The target was the bacterial RNA chaperone Hfq, from Pseudomonadota: MADSMQETFLNDLAKSQAPVFCFLVNGIKLEGFIIAYDQFSVMLASNRDAASSQLIMKSAISTIVPKGAGPVAPKTH

The starting design was a helical minibinder of 85 residues: SEEARREATMRYFFFTMWNVINFLKVTGFHKDAEEVLKVAESKDIKKARKLSNRILDRVEKTANAARKEPIGYLKDMLKKLDEAQ

Backbone model:
Amino acid sequence: MADSMQETFLNDLAKSQAPVFCFLVNGIKLEGFIIAYDQFSVMLASNRDAASSQLIMKSAISTIVPKGAGPVAPKTH
Amino acid sequence: SEEARREATMRYFFFTMWNVINFLKVTGFHKDAEEVLKVAESKDIKKARKLSNRILDRVEKTANAARKEPIGYLKDMLKKLDEAQ
């Protein structure tokens, strides 16, 4: 359940190109776009292209939240 | 359509629950994370939201500054989940 939910929402964030905050367990707050992911990691880019990206282990991530309008339940447009 | 709205609501619900559960797991609240997971799997949105808020309120009281900001975002997501009902 939890793993499939994670893959579903990571895929949604990557496809929508929604900006996110990625909070790390050590208190660091990252801002960017999810451009890729696998079972162990997430790639966060500082802009919509991959030129300046960083690989973040999922075990280091506390939360991934949309910056503003990410996946939003009431939108159907 | 009503079906599309229901699907969007459930996707947002699971997105919200993943964030709550993962936060609790990586910050050391494994028993709480398991409790939230069980309720989320039952798809009882109201129960999951109430439980999550109760747990996050308790966790926030002892949280250091680095943890308080993500808790605020999690609470906001839970509030929007209630509005989506």

The site on Hfq combined a helix bearing M5, Q6, F9 and D12, strands bearing F21, F23, K29 and S62 to P66, and the loop that follows P66. The binder's first helix laid F14, F15 and W18 against the target helix, while its N19 and N22 hydrogen-bonded to the target backbone at I61, S62 and I64. Its fourth helix covered the strands with E69, P70, Y73, L74 and M77.

All structures and changes in binding described here were predicted by computation, and none was confirmed by measurement. Each variant was made from, and compared with, the best design at the time, called the reference.

The first variant changed P to E at position 70, in the fourth helix, where proline rested against target F23. The predicted effect on binding was a large improvement, and this variant became the reference. Glutamate kept the F23 contact, reached target T63 and hydrogen-bonded to both S62 and T63. These bonds, which a proline side chain cannot make, probably explained the gain.

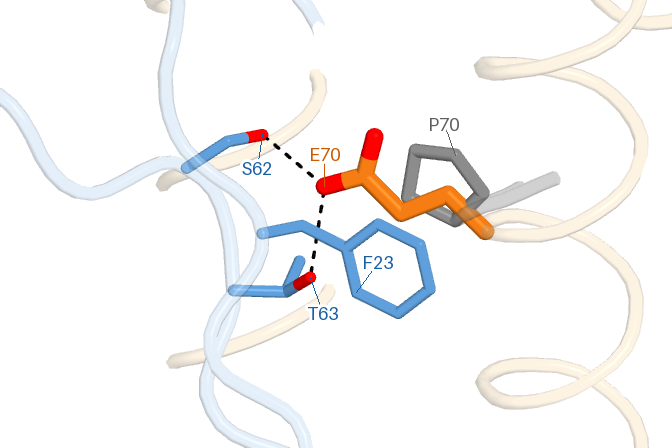
P to E at position 70, with the old side chain in gray, the new one in orange and target F23, S62 and T63 in blue. The close-ups each come from a single predicted structure, whose polar contacts are dashed; the text counts only contacts that most of the models share.

Next came R to L at position 5 and N to F at position 19. The arginine had no steady partner, whereas the asparagine touched target T63 and bonded to the backbone of I64. The model suggested far lower affinity, and the reference stayed. No reliable complex emerged. Position 19 was the likelier cause, since phenylalanine adds bulk and cannot supply that hydrogen bond, but the edits were not tested apart.

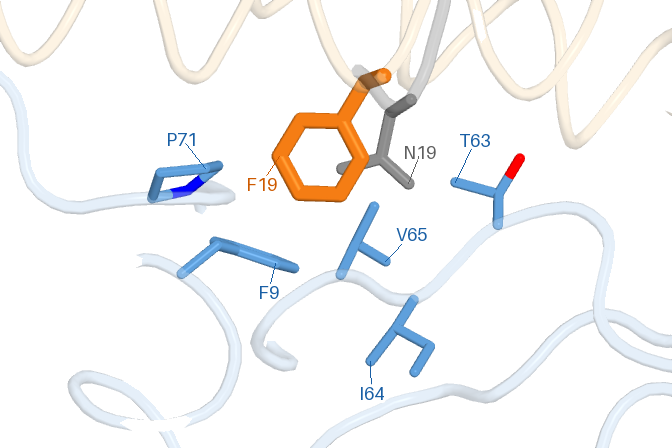
N to F at position 19, with target T63, I64 and V65.

Another variant combined E to W at position 41, then without a steady contact, and L to T at position 74, which lay against target T63. The interface was predicted to weaken, and neither edit was kept. Tryptophan met target M1, but threonine only grazed T63, and binder F23 lost its contact there too. Thinner cover over T63 may have outweighed the added contact.

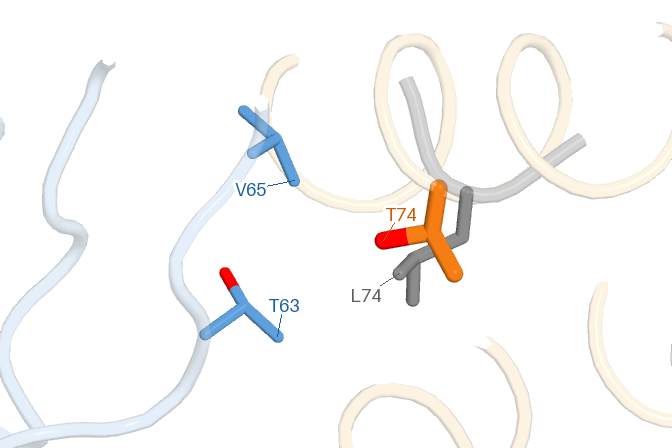
L to T at position 74, with target T63 and V65.

The edit K to Y at position 80 replaced a lysine that brushed target G70. The computed result was a probable wash, so lysine stayed. Tyrosine merely brushed target A69 instead, apparently finding no surface on this loop against which to bury its ring.

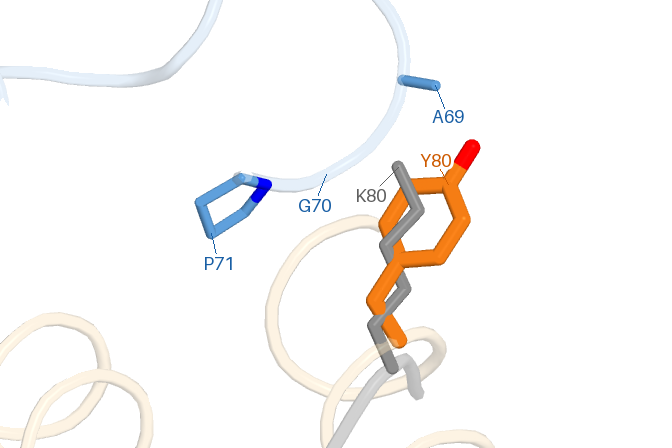
K to Y at position 80, with target A69, G70 and P71.

Two neighbors then changed together, F to I at position 14 and F to G at position 15. The first ring had touched target M5, and the second F9, L13 and P66. The model suggested higher affinity, and the pair entered the reference. Isoleucine held target M5 and added T8, while glycine hardly reached F9. The contacts did not readily explain a gain after so much packing was lost. Smaller residues may have let the helix sit more comfortably, though neither edit could be credited alone.

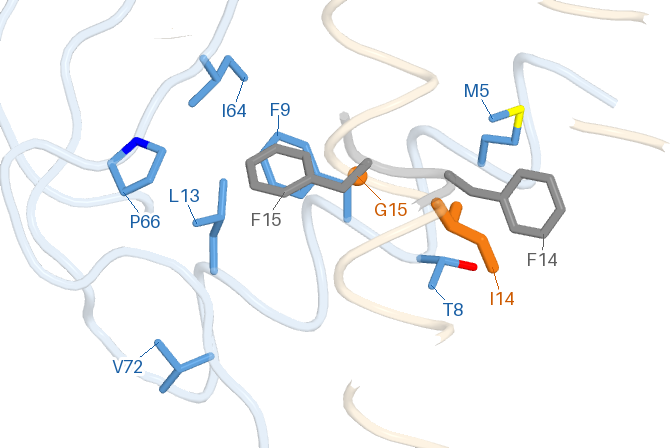
F to I at position 14 and F to G at position 15, with target M5, T8, F9, L13 and P66.

The following variant carried M to W at position 17, L to I at position 37 and E to W at position 70. The methionine and leucine skimmed target M5, the leucine also M1, while the glutamate bonded to S62 and T63. The interface was predicted to become far weaker, and the edits were dropped. The binder could not be placed with confidence. Losing the hydrogen bonds at position 70 was a plausible cause, as was crowding by either tryptophan.

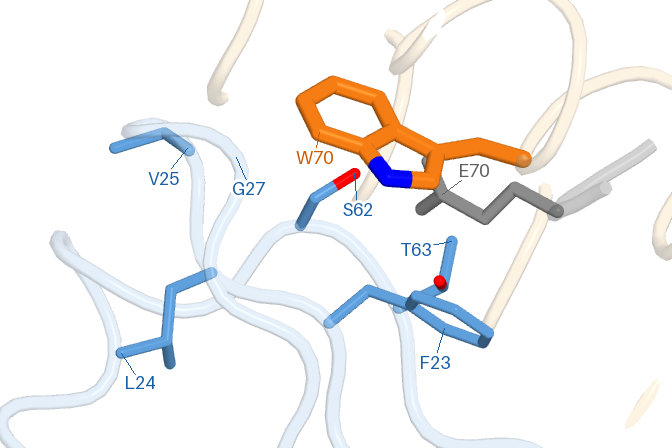
E to W at position 70, with target F23, S62 and T63.

R to K at position 11 was tried with W to A at position 18 and L to Y at position 74. The arginine formed a salt bridge with target D12, the tryptophan spanned M5, Q6, F9 and I64, and the leucine met T63. The prediction was a large impairment, leaving the reference unchanged. There was no dependable structure to inspect. Alanine could hardly replace a ring linking the target's helix and strand, although the other edits may have contributed.

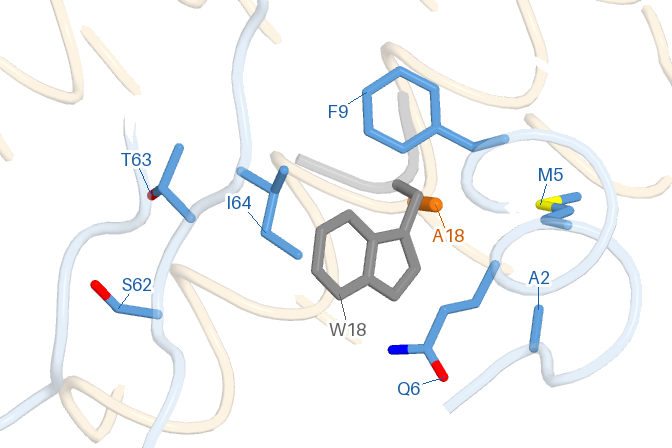
W to A at position 18, with target M5, Q6, F9 and I64.

Another set comprised N to K at position 22, V to I at position 26 and M to I at position 77. The asparagine bonded to the target backbone at I61 and S62, the valine touched V25 and S62, and the methionine lay on V65 and P66. Modelled affinity fell far below that of the reference, which was retained. No binding arrangement was clearly supported. Lysine probably could not reproduce the short amide's backbone bonds, but either isoleucine might also have fitted poorly.

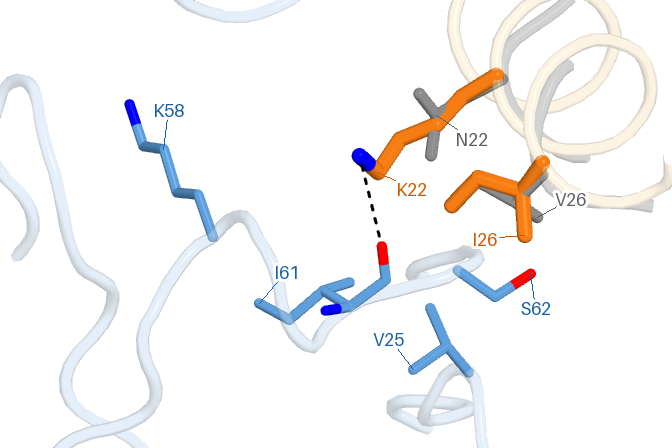
N to K at position 22 and V to I at position 26, with target V25, I61 and S62.

The edit K to R at position 80 replaced a lysine that by now bonded to the backbone of target G68. The interface was expected to be neither stronger nor weaker, and the edit was not adopted. Arginine kept the bond and added contact with target A69, suggesting that either long, positive side chain could serve.

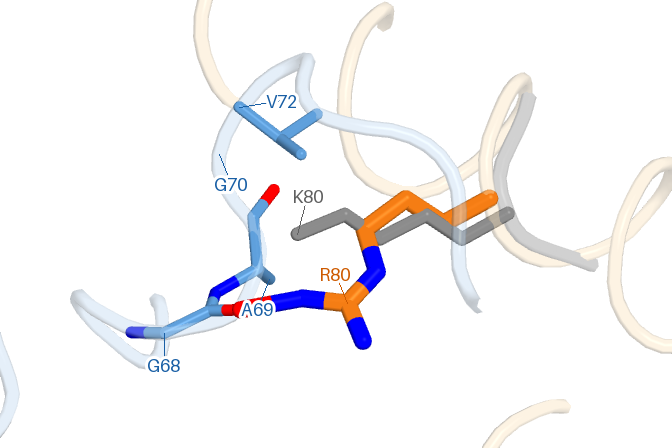
K to R at position 80, with target G68, A69 and G70.

In the first helix, A to E at position 8 altered a residue that only just reached target P74. The predicted effect was negligible, and alanine remained. Glutamate leaned on target V72, a peripheral meeting of charged and nonpolar side chains that probably offered little.

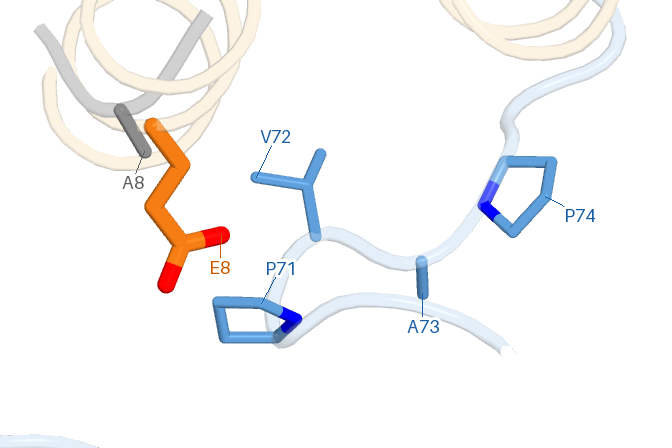
A to E at position 8, with target V72 and P74.

Y to F at position 12 was paired with M to V at position 17. The tyrosine rested on target P71, and the methionine grazed M5. The model left affinity about where it was, so the reference stood. Phenylalanine touched target G70 and P71, and valine settled against M5. The tyrosine hydroxyl seemed dispensable, at least in this pairing.

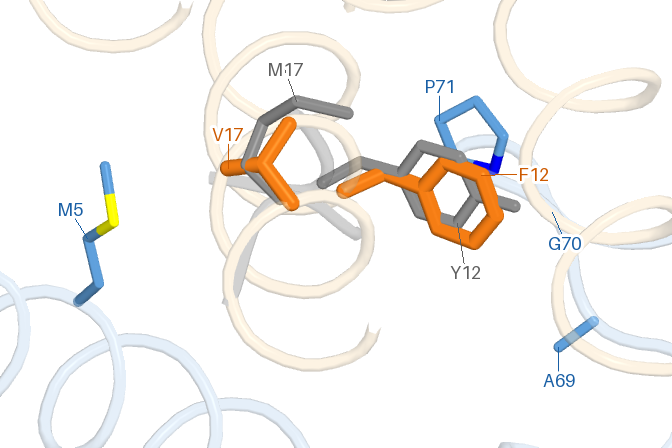
Y to F at position 12 and M to V at position 17, with target M5, G70 and P71.

In the third helix, K to E at position 50 reversed the charge of a residue with no steady target contact. Predicted interface strength was about the same, and lysine was kept. Glutamate found no partner either, presumably lying too far from Hfq to matter.

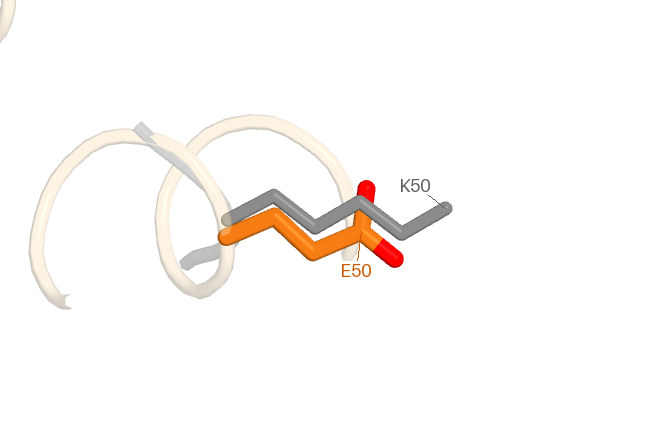
K to E at position 50, with no target residue near enough to be drawn.

The next variant made the edits R to E at position 67 and E to K at position 70. The arginine bonded to the backbone of target V25, and the glutamate to S62 and T63. A large impairment was computed, and both edits were discarded. The new glutamate had no steady contact. Lysine touched target F23 and S62 and bonded to the L24 backbone, but the bonds to S62 and T63 were gone. Their loss was a likely cause, though it could not be separated from the loss at position 67.

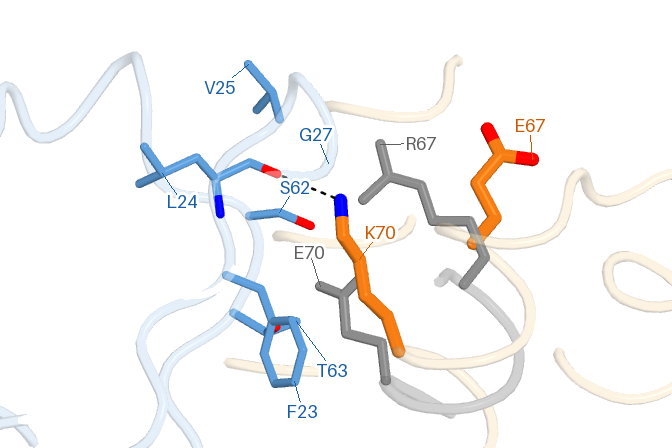
R to E at position 67 and E to K at position 70, with target F23, L24, V25, S62 and T63.

R to T at position 49 came with A to S at position 66 and E to Q at position 70. The arginine had no steady partner, the alanine skimmed target F23 and G27, and the glutamate bonded to S62 and T63. The model suggested higher affinity, and all three edits entered the reference. Contacts at positions 49 and 66 were unchanged, while glutamine retained both hydrogen bonds and the contact with target F23. A neutral amide may have suited this partly nonpolar patch better than a charge, but no variant isolated it.

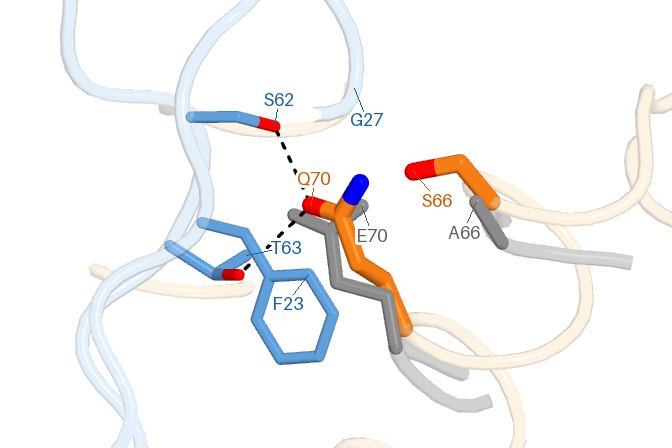
A to S at position 66 and E to Q at position 70, with target F23, G27, S62 and T63.

A further variant combined W to M at position 18, V to L at position 26 and L to H at position 74. The tryptophan touched target M5, Q6, F9 and I64, the valine V25 and S62, and the leucine T63. The interface was predicted to become much weaker, and the reference held. Methionine reached target A2, M5 and Q6 but missed F9 and I64, the new leucine kept only V25, and histidine bonded to T63. Binder N22 also lost its bond to target S62. Together, these losses probably loosened the first helix's hold on the strand.

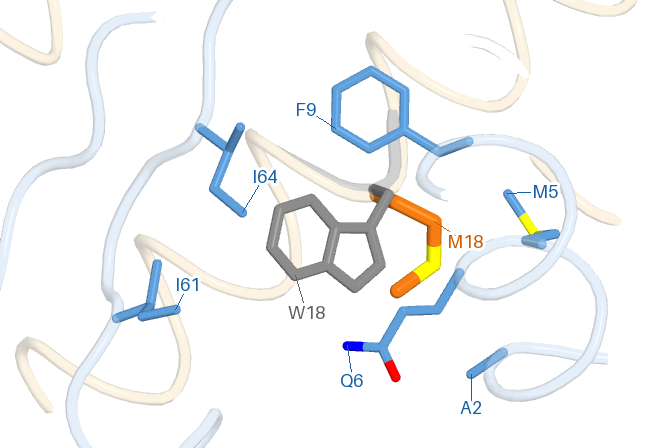
W to M at position 18, with target M5, Q6, F9 and I64.

R to N at position 11 was joined by M to I at position 17 and Y to V at position 73. The arginine now only grazed target D12, the methionine met M5, and the tyrosine covered F21, F23 and V65. The prediction was a probable impairment, so none was carried forward. Asparagine bonded to target D12 and isoleucine kept M5, but valine reached only V65. Losing contact with the two target rings was the likeliest cost.

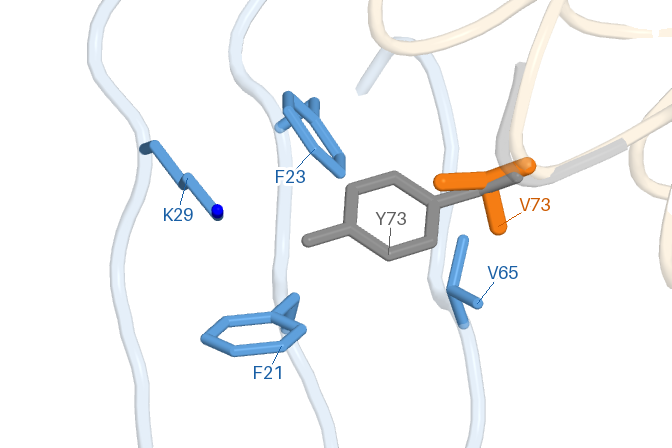
Y to V at position 73, with target F21, F23 and V65.

The single edit G to I at position 15 added a side chain where glycine scarcely touched target F9. The model suggested lower affinity, and glycine stayed. Isoleucine lay against target F9 and P66, but binder W18 lost its contact with target I64. Bulk here may have disturbed the seating of the nearby tryptophan, costing more than the new packing repaid.

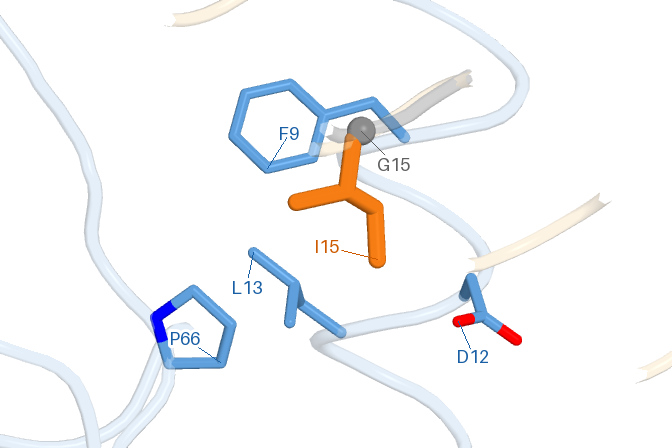
G to I at position 15, with target F9, L13 and P66.

K to F at position 25 was combined with E to L at position 41 and A to L at position 84. The lysine brushed target A2, the glutamate rested on M1, and the alanine grazed P71. A weaker interface was predicted, and the reference was kept. Phenylalanine found no steady partner, while the leucines met target M1 and P74, respectively. Binder Y12, M17 and K80 lost contact with target G70, M5 and A69, hinting at a small shift that could not be traced to one edit.

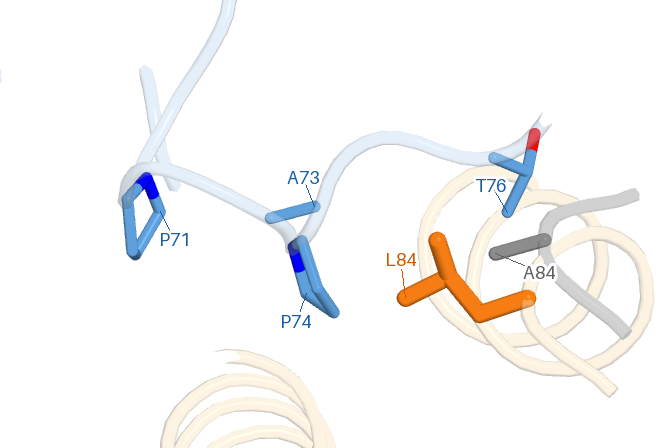
A to L at position 84, with target P71 and P74.

The best design overall carried I14, G15, T49, S66 and Q70, and was predicted to bind far better than the start: SEEARREATMRYFIGTMWNVINFLKVTGFHKDAEEVLKVAESKDIKKATKLSNRILDRVEKTANASRKEQIGYLKDMLKKLDEAQ

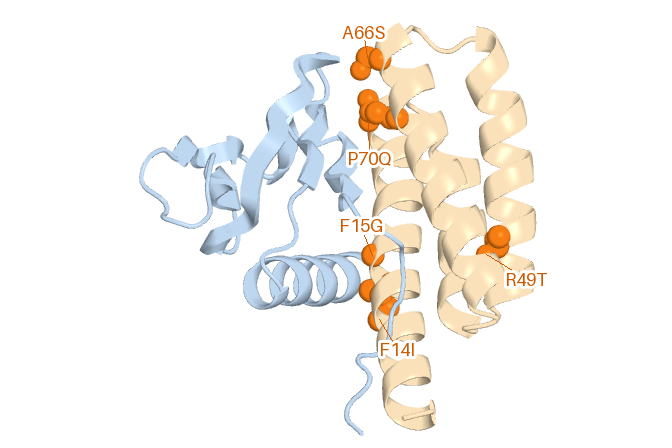
The final complex, with Hfq in pale blue, the binder in pale orange and the side chains that differ from the start as orange spheres.

Taken together, the predictions favored a binder that hydrogen-bonded to the target from I61 to I64 and surrounded those bonds with nonpolar packing. The clearest preference was at binder position 70, for a side chain able to bond to target S62 and T63: glutamate or, in the best design, glutamine. Variants with several edits, and thus less certain lessons, supported keeping binder N19 and N22 for the target backbone, W18 to span target F9 and I64, Y73 to cover target F21 and F23, and L74 over target T63. Facing the target helix, the predictions favored isoleucine at position 14 paired with glycine at 15, where isoleucine fared worse.

Single edits at binder positions 8, 50 and 80 made little predicted difference, even when they added a contact. The changes to avoid, as far as the predictions showed, were adding bulk at position 15, placing tryptophan or lysine at 70, giving up the amides at 19 and 22, and shrinking the aromatic side chains at 18 and 73.